# Matching Side Chains to a Mixed Surface on a DUF3168 Domain Protein

## The site and the starting design

A surface that is greasy in one spot and charged in the next poses an awkward problem: a binder must cover the nonpolar patches without stranding the charges beside them. The target here, a DUF3168 domain-containing protein from *Acinetobacter rudis*, presents such a surface, and the binder is a 77-residue minibinder. The effects described come from a structure prediction model, not from measurement, and may not reflect real binding.

Target sequence: MTVLPIFKMIRTNADLLKIFGDRIYDSEAPLETKAPYIVWQIVSGTPYRGIDCAGDTDNLMFQVMIYDTNQLKAMQLREQVRQVLENDCIINNSQINLKDPVTKLHGRGFDANWILER

Starting binder sequence: NSSEEDEEELEDVFKNLANAVKMFFDRMRRLGRRARRRGMSPREVRRRARNIFRHFLNYIPELLEVLQEVLRRLAAQ

Computed backbone of the complex, before any changes:
């Protein structure tokens, strides 16, 4: 695996694929992107290429944000995404809540550590 | 219709709560099955279970904040 598989993991889940399609973006979503959508980004370090599993920790910290027009839906979608990613990473307890003043979308997110075993 | 919309949102909060409980138990069951299939160490299983539980416990106050907001709007009508 040569990159963080967030895009792939989300799209291989049938329910999430139906909800998000390809609206899963690194760092920034295009202007006028239809809700709901996901924006993810690395928040510490450079992505470690070539790691699929590790016996000792390589630790990448990243953030995932879900944006939607309804705050309860955004909260629920955040939890669904968290469930999918938990198989391969440790999800931190951070809960990020905001409302974008330009788009008026509710953002709900979390931070995670990608811990690979060798 | 503001009042009708607020009452619908109130119902949605309770549906969200019920779903959160279901998701919590489903996540714990999946962890147990995965731990047996993959042979996870007891330490790793406990760590993952603690995280699932912690996420659930953090979700409830977040949901209650939404409930309080909805109830405040209904009381003002």
């Amino acid at each position: 695996m040569t990159v963080l598989p967030i895009f792939k993991m989300i799209r291989t889940n049938a329910d999430l694929l139906k909800i998000f399609g390809d609206r899963i973006y690194d760092s920034e979503a295009p202007l006028e992107t239809k809700a709901p959508y996901i924006v993810w980004q690395i928040v510490s370090g450079t992505p470690y290429r070539g790691i699929d599993c590790a016996g000792d920790t390589d630790n990448l910290m990243f953030q995932v944000m879900i944006y939607d027009t309804n705050q309860l839906k955004a909260m629920q979608l955040r939890e669904q995404v968290r469930q999918v990613l938990e198989n391969d990473c440790i999800i931190n307890n951070s809960q990020i809540n905001l409302k974008d003043p330009v788009t008026k979308l509710h953002g709900r997110g979390f931070d995670a550590n990608w811990i690979l075993e060798r | 219709n503001s009042s009708e919309e607020d009452e619908e949102e109130l119902e949605d909060v309770f549906k969200n709560l019920a779903n959160a409980v279901k998701m919590f138990f489903d996540r714990m069951r999946r962890l147990g099955r995965r731990a047996r299939r993959r042979g996870m160490s007891p330490r790793e299983v406990r760590r993952r279970a603690r995280n699932i539980f912690r996420h659930f416990l953090n979700y409830i106050p977040e949901l209650l904040e939404v409930l309080q907001e909805v109830l405040r709007r209904l009381a003002a009508q």

On the target, L72 and M75 form a nonpolar patch on a helix that also carries R78, E79, R82 and E86. Nearby strands and loops add I90, I91, Q95 and N97. In the starting model, two binder helices covered this site. Helix 1 supplied V13, N16, M23, R27 and R34, while helix 2 supplied H55, N58, Y59, E62, L63 and V66.

## The L72 and M75 patch and its polar neighbors

N16T + N58D changed one residue on each binder helix. The pair is expected to enhance affinity, so it became the running best. In the starting design, the N16 side chain hydrogen-bonded to the backbone of target L72, and N58 hydrogen-bonded to target N93. In the variant, T16 packed against L72 and Q76 and hydrogen-bonded to Q76, while the backbone of D58 hydrogen-bonded to Q95. Threonine's methyl group may suit the nonpolar L72, but the two substitutions came together and their effects cannot be separated.

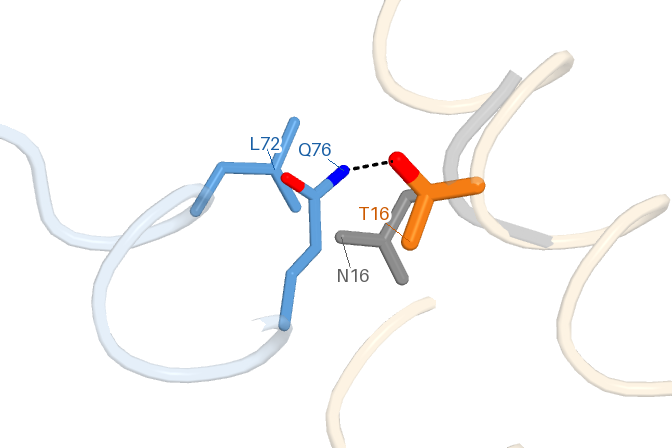
Close-up of N16T near target residues L72 and Q76, with the old side chain in gray, the new one in orange and the target in blue. Dashes in these pictures mark polar contacts in a single prediction; the text counts only contacts that most of the models share.

L63Q altered a helix 2 position. It is expected to reduce affinity greatly, and the running best was kept. Binder L63 had packed on target M75; with Q63, the model no longer settled on a reliable placement at the site. A likely reason is polarity: glutamine's amide is a poor partner for a nonpolar side chain.

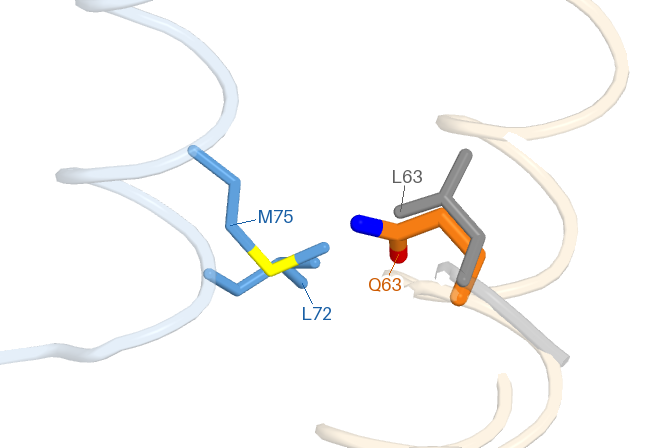
L63Q laid onto the earlier design's pose, with target residues L72 and M75.

D58E lengthened the acidic side chain on helix 2 by one carbon. Affinity is expected to stay about the same, and D58 was retained. The backbone hydrogen bond to target Q95 persisted, and E58 added a hydrogen bond to S94, while binder H55 lost its hydrogen bond to R82. One contact gained and one lost may roughly balance.

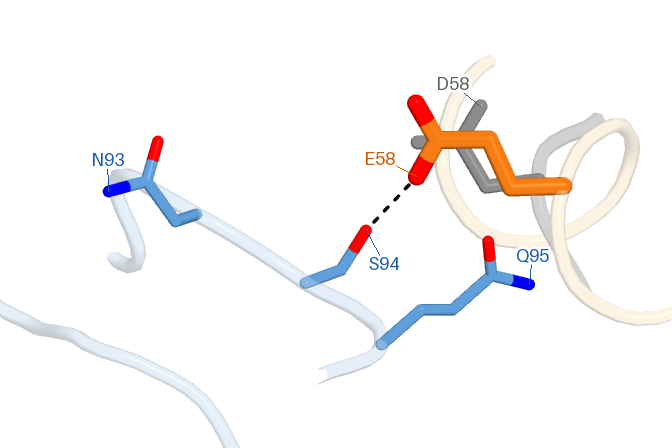
Close-up of D58E near target residues N93, S94 and Q95.

L63N returned to the leucine on helix 2. This variant, too, is expected to reduce affinity, though less severely than L63Q, and was not carried forward. The packing of L63 on target M75 was again replaced by a side chain with no dependable placement. Asparagine is polar like glutamine, which fits the shared direction; the contacts do not explain the difference in size.

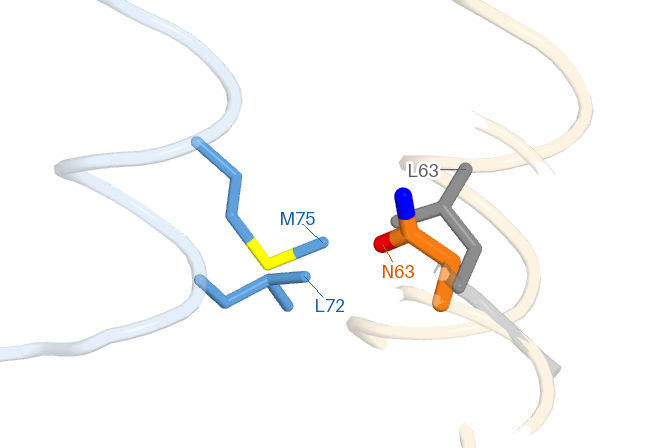
L63N laid onto the earlier design's pose, with target residues L72 and M75.

## Around R78 and the strand edge

E62N removed a negative charge from helix 2. The substitution is expected to reduce affinity, leaving the running best unchanged. E62 had packed on target M75, formed a salt bridge with R78 and hydrogen-bonded to Q95 and N97. N62 kept both hydrogen bonds but lost the packing and the salt bridge. Binder D12 gained contacts with L72 and K73, yet R27 no longer packed on Q83. The missing charge opposite R78 probably mattered.

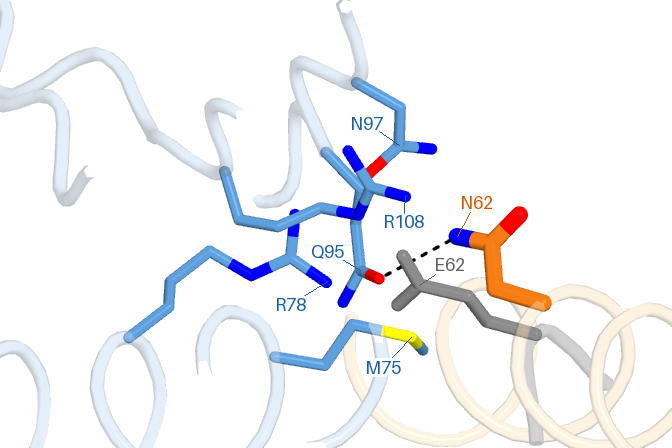
Close-up of E62N near target residues M75, R78, Q95, N97 and R108.

V66N placed an amide farther along helix 2. A large reduction in affinity is expected, and V66 stayed. Valine had packed on target Q71 and M75, whereas the model gave N66 no trustworthy position against the target. Swapping a nonpolar side chain for a polar one beside M75 is the simplest explanation.

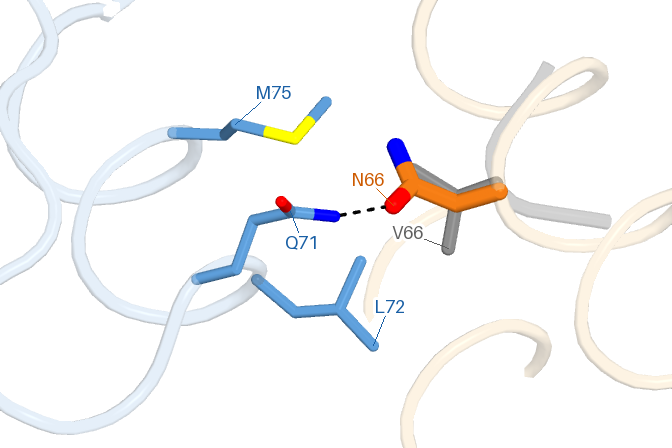
Close-up of V66N near target residues Q71, L72 and M75.

Y59S cut a large aromatic side chain on helix 2 down to a small one. It is expected to reduce affinity greatly, so the running best stood. Y59 had packed on target M75 and E79; for S59, no reliable contacts could be read. Serine has no ring and is far too small to cover the same area.

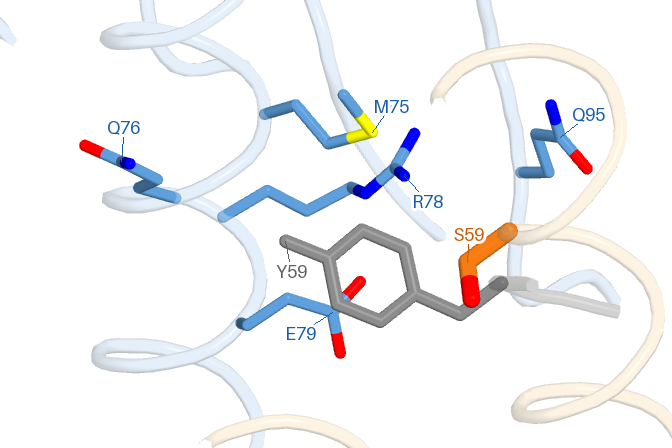
Close-up of Y59S near target residues M75, Q76, R78, E79 and Q95.

E9I + E62S removed one acid from each binder helix. Together they are expected to reduce affinity by a wide margin, and neither was carried forward. E9 had made only slight contact with target Q71, while E62 held its salt bridge with R78, its hydrogen bonds to Q95 and N97, and its packing on M75. The variant had no dependable pose. Loss of the charge at position 62 is a plausible contributor, but the pair does not isolate it.

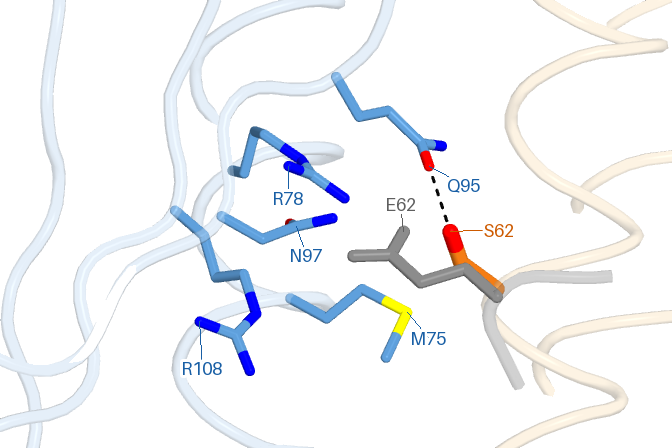
Close-up of E62S near target residues M75, R78, Q95, N97 and R108.

## From R82 to the I90 strand

R34K + H55N changed a basic residue on helix 1 and a histidine on helix 2. The combination is expected to enhance affinity and became the running best. R34 had only grazed target N87, and K34 made no lasting contact. H55 had packed on and hydrogen-bonded to R82; N55 kept only the packing. Elsewhere, D58 gained a hydrogen bond to S94, and E62 now packed on Q95. Those gains may have helped, but which substitution led to them is unclear.

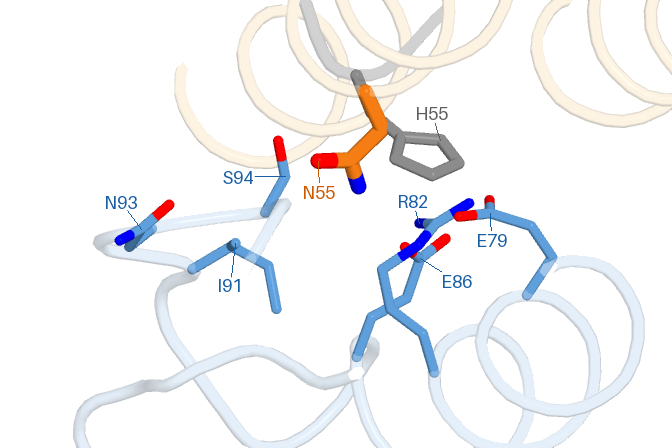
Close-up of H55N near target residues E79, R82, E86, I91, N93 and S94.

E62F put an aromatic ring on helix 2 in place of the acid. Affinity is expected to fall greatly, and E62 was kept. The glutamate's salt bridge with target R78, its hydrogen bonds to Q95 and N97 and its packing on M75 and Q95 gave way to a side chain without a credible placement. Phenylalanine can cover a nonpolar neighbor, but it cannot answer the charge on R78.

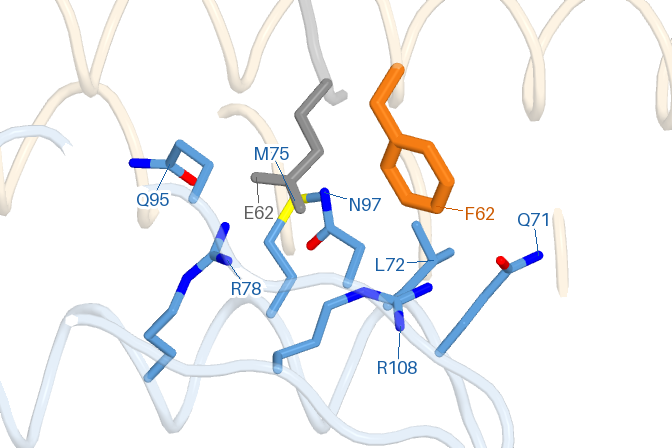
Close-up of E62F near target residues Q71, L72, M75, R78, Q95, N97 and R108.

E62L tried a nonpolar side chain without a ring at the same place. This, again, is expected to reduce affinity greatly, and the running best did not change. The same glutamate contacts were at stake, and no reliable pose replaced them. Like phenylalanine, leucine is uncharged and cannot pair with R78.

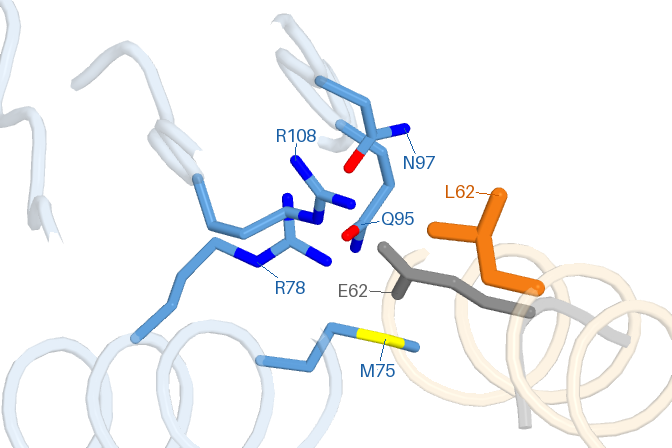
Close-up of E62L near target residues M75, R78, Q95, N97 and R108.

R47P + L63P introduced two prolines into helix 2. The pair is expected to reduce affinity greatly, and both original residues stayed. The R47 side chain had hydrogen-bonded to the backbone of target C89 and packed on I90, while L63 had packed on M75. Neither proline was placed with confidence. Proline fits poorly inside a helix, so the helix itself may have suffered, but the blame cannot be divided between the two.

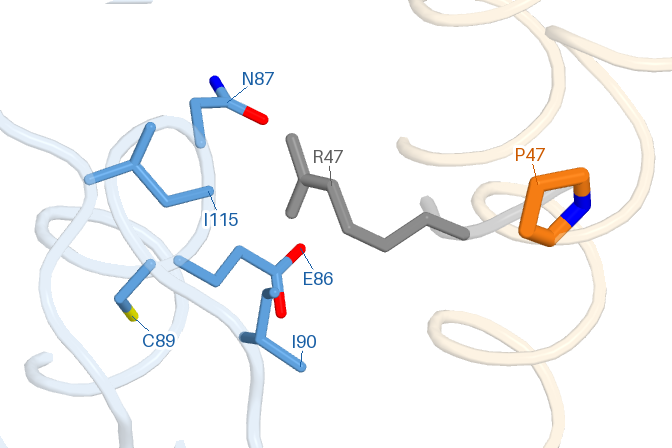
R47P laid onto the earlier design's pose, with target residues E86, N87, C89, I90 and I115.

## Back along helix 2

V66I added one carbon to the valine. The variant is expected to reduce affinity, and V66 remained in the running best. Isoleucine kept the packing on target M75 and added Q71, while binder R47 stopped packing on I90. The local contacts look no poorer than before, so they do not explain the result.

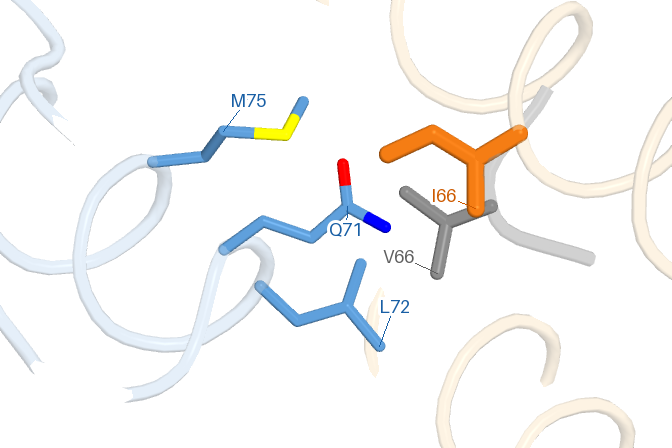
Close-up of V66I near target residues Q71, L72 and M75.

Y59T gave the tyrosine position a small, branched side chain. It is expected to reduce affinity greatly and was not carried forward. Y59's packing on target M75 and E79 was lost, with no reliable pose in its place. As with serine, the likely cost is the large aromatic ring.

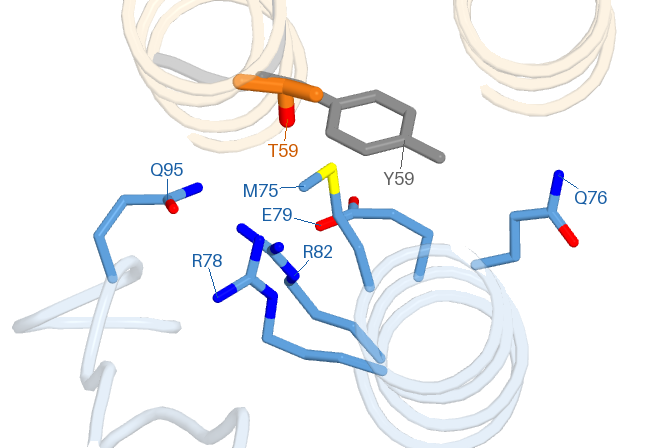
Close-up of Y59T near target residues M75, Q76, R78, E79, R82 and Q95.

V66F brought a ring to position 66. This substitution is expected to enhance affinity, and it set a new running best. V66 had packed on target M75; F66 packed on Q71 and L72 instead. N55 gained a hydrogen bond to R82, while R47 lost its packing on I90, the same loss seen with V66I. Phenylalanine's larger nonpolar surface may be what suits L72.

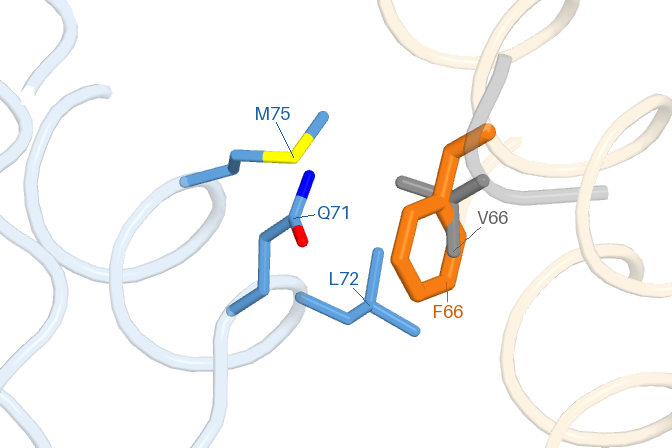
Close-up of V66F near target residues Q71, L72 and M75.

## The charged edge near E86 and D88

I52R replaced a nonpolar residue on helix 2 with a basic one. Affinity is expected to be enhanced, and R52 joined the running best. I52 had made only marginal contact with target E86. R52 packed on E86, formed a salt bridge with it and hydrogen-bonded to N87. M23 also gained packing on E79 and Q83, although N55 lost its hydrogen bond to R82, and R27 came close to R82, which carries the same charge. Opposite charges at R52 and E86 offer a straightforward reason.

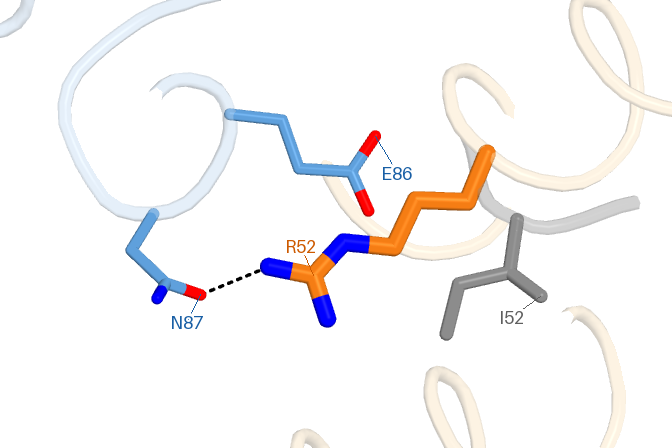
Close-up of I52R near target residues E86 and N87.

K34R exchanged one basic side chain on helix 1 for another. It is expected to enhance affinity and became the running best. K34 had formed a salt bridge with target E117; R34 formed one with D88 and packed on N87. Both residues are positive, so charge alone does not separate them; arginine's larger side chain may help it cover N87. This restored the starting residue, but on a binder that had changed elsewhere.

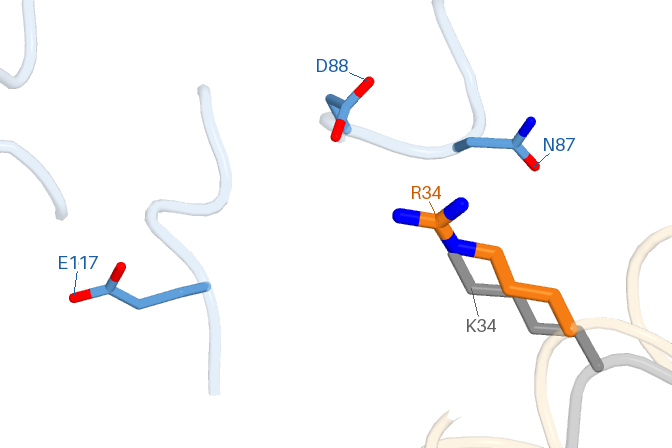
Close-up of K34R near target residues N87, D88 and E117.

## What this target wants from a binder

The overall best design was this K34R variant. It differs from the start by N16T, I52R, H55N, N58D and V66F, and its affinity is expected to be greatly enhanced over the starting design.

Final binder sequence: NSSEEDEEELEDVFKTLANAVKMFFDRMRRLGRRARRRGMSPREVRRRARNRFRNFLDYIPELLEFLQEVLRRLAAQ

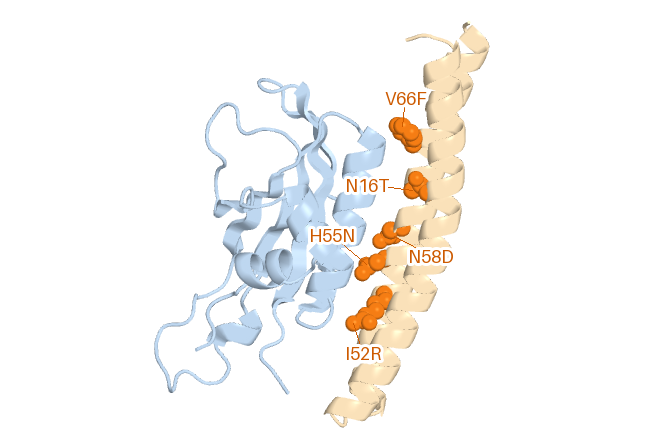
The whole final complex, with the target in pale blue, the binder in pale orange and the side chains that differ from the start as orange spheres.

The predictions favor a nonpolar core on helix 2, facing target L72 and M75. Position 63 favors leucine over glutamine or asparagine. Position 66 favors phenylalanine; asparagine was much poorer, and isoleucine fell short of valine, so being nonpolar is not enough. Position 59 favors tyrosine over the small serine and threonine.

Within that core, position 62 favors glutamate, which in the final model pairs with target R78 and R108. Asparagine, phenylalanine and leucine all lowered the predicted affinity, whether or not hydrogen bonds survived.

At the edge, the predictions favor arginine at 52, facing E86, and at 34, facing D88. Position 58 tolerates either acid. Threonine at 16 and asparagine at 55 arrived alongside other substitutions, so their own value remains uncertain.

What the predictions advise against is putting polar amides against M75, shrinking Y59 or removing the charge at E62. Prolines within helix 2 also look unfavorable, though they were tried only as a pair.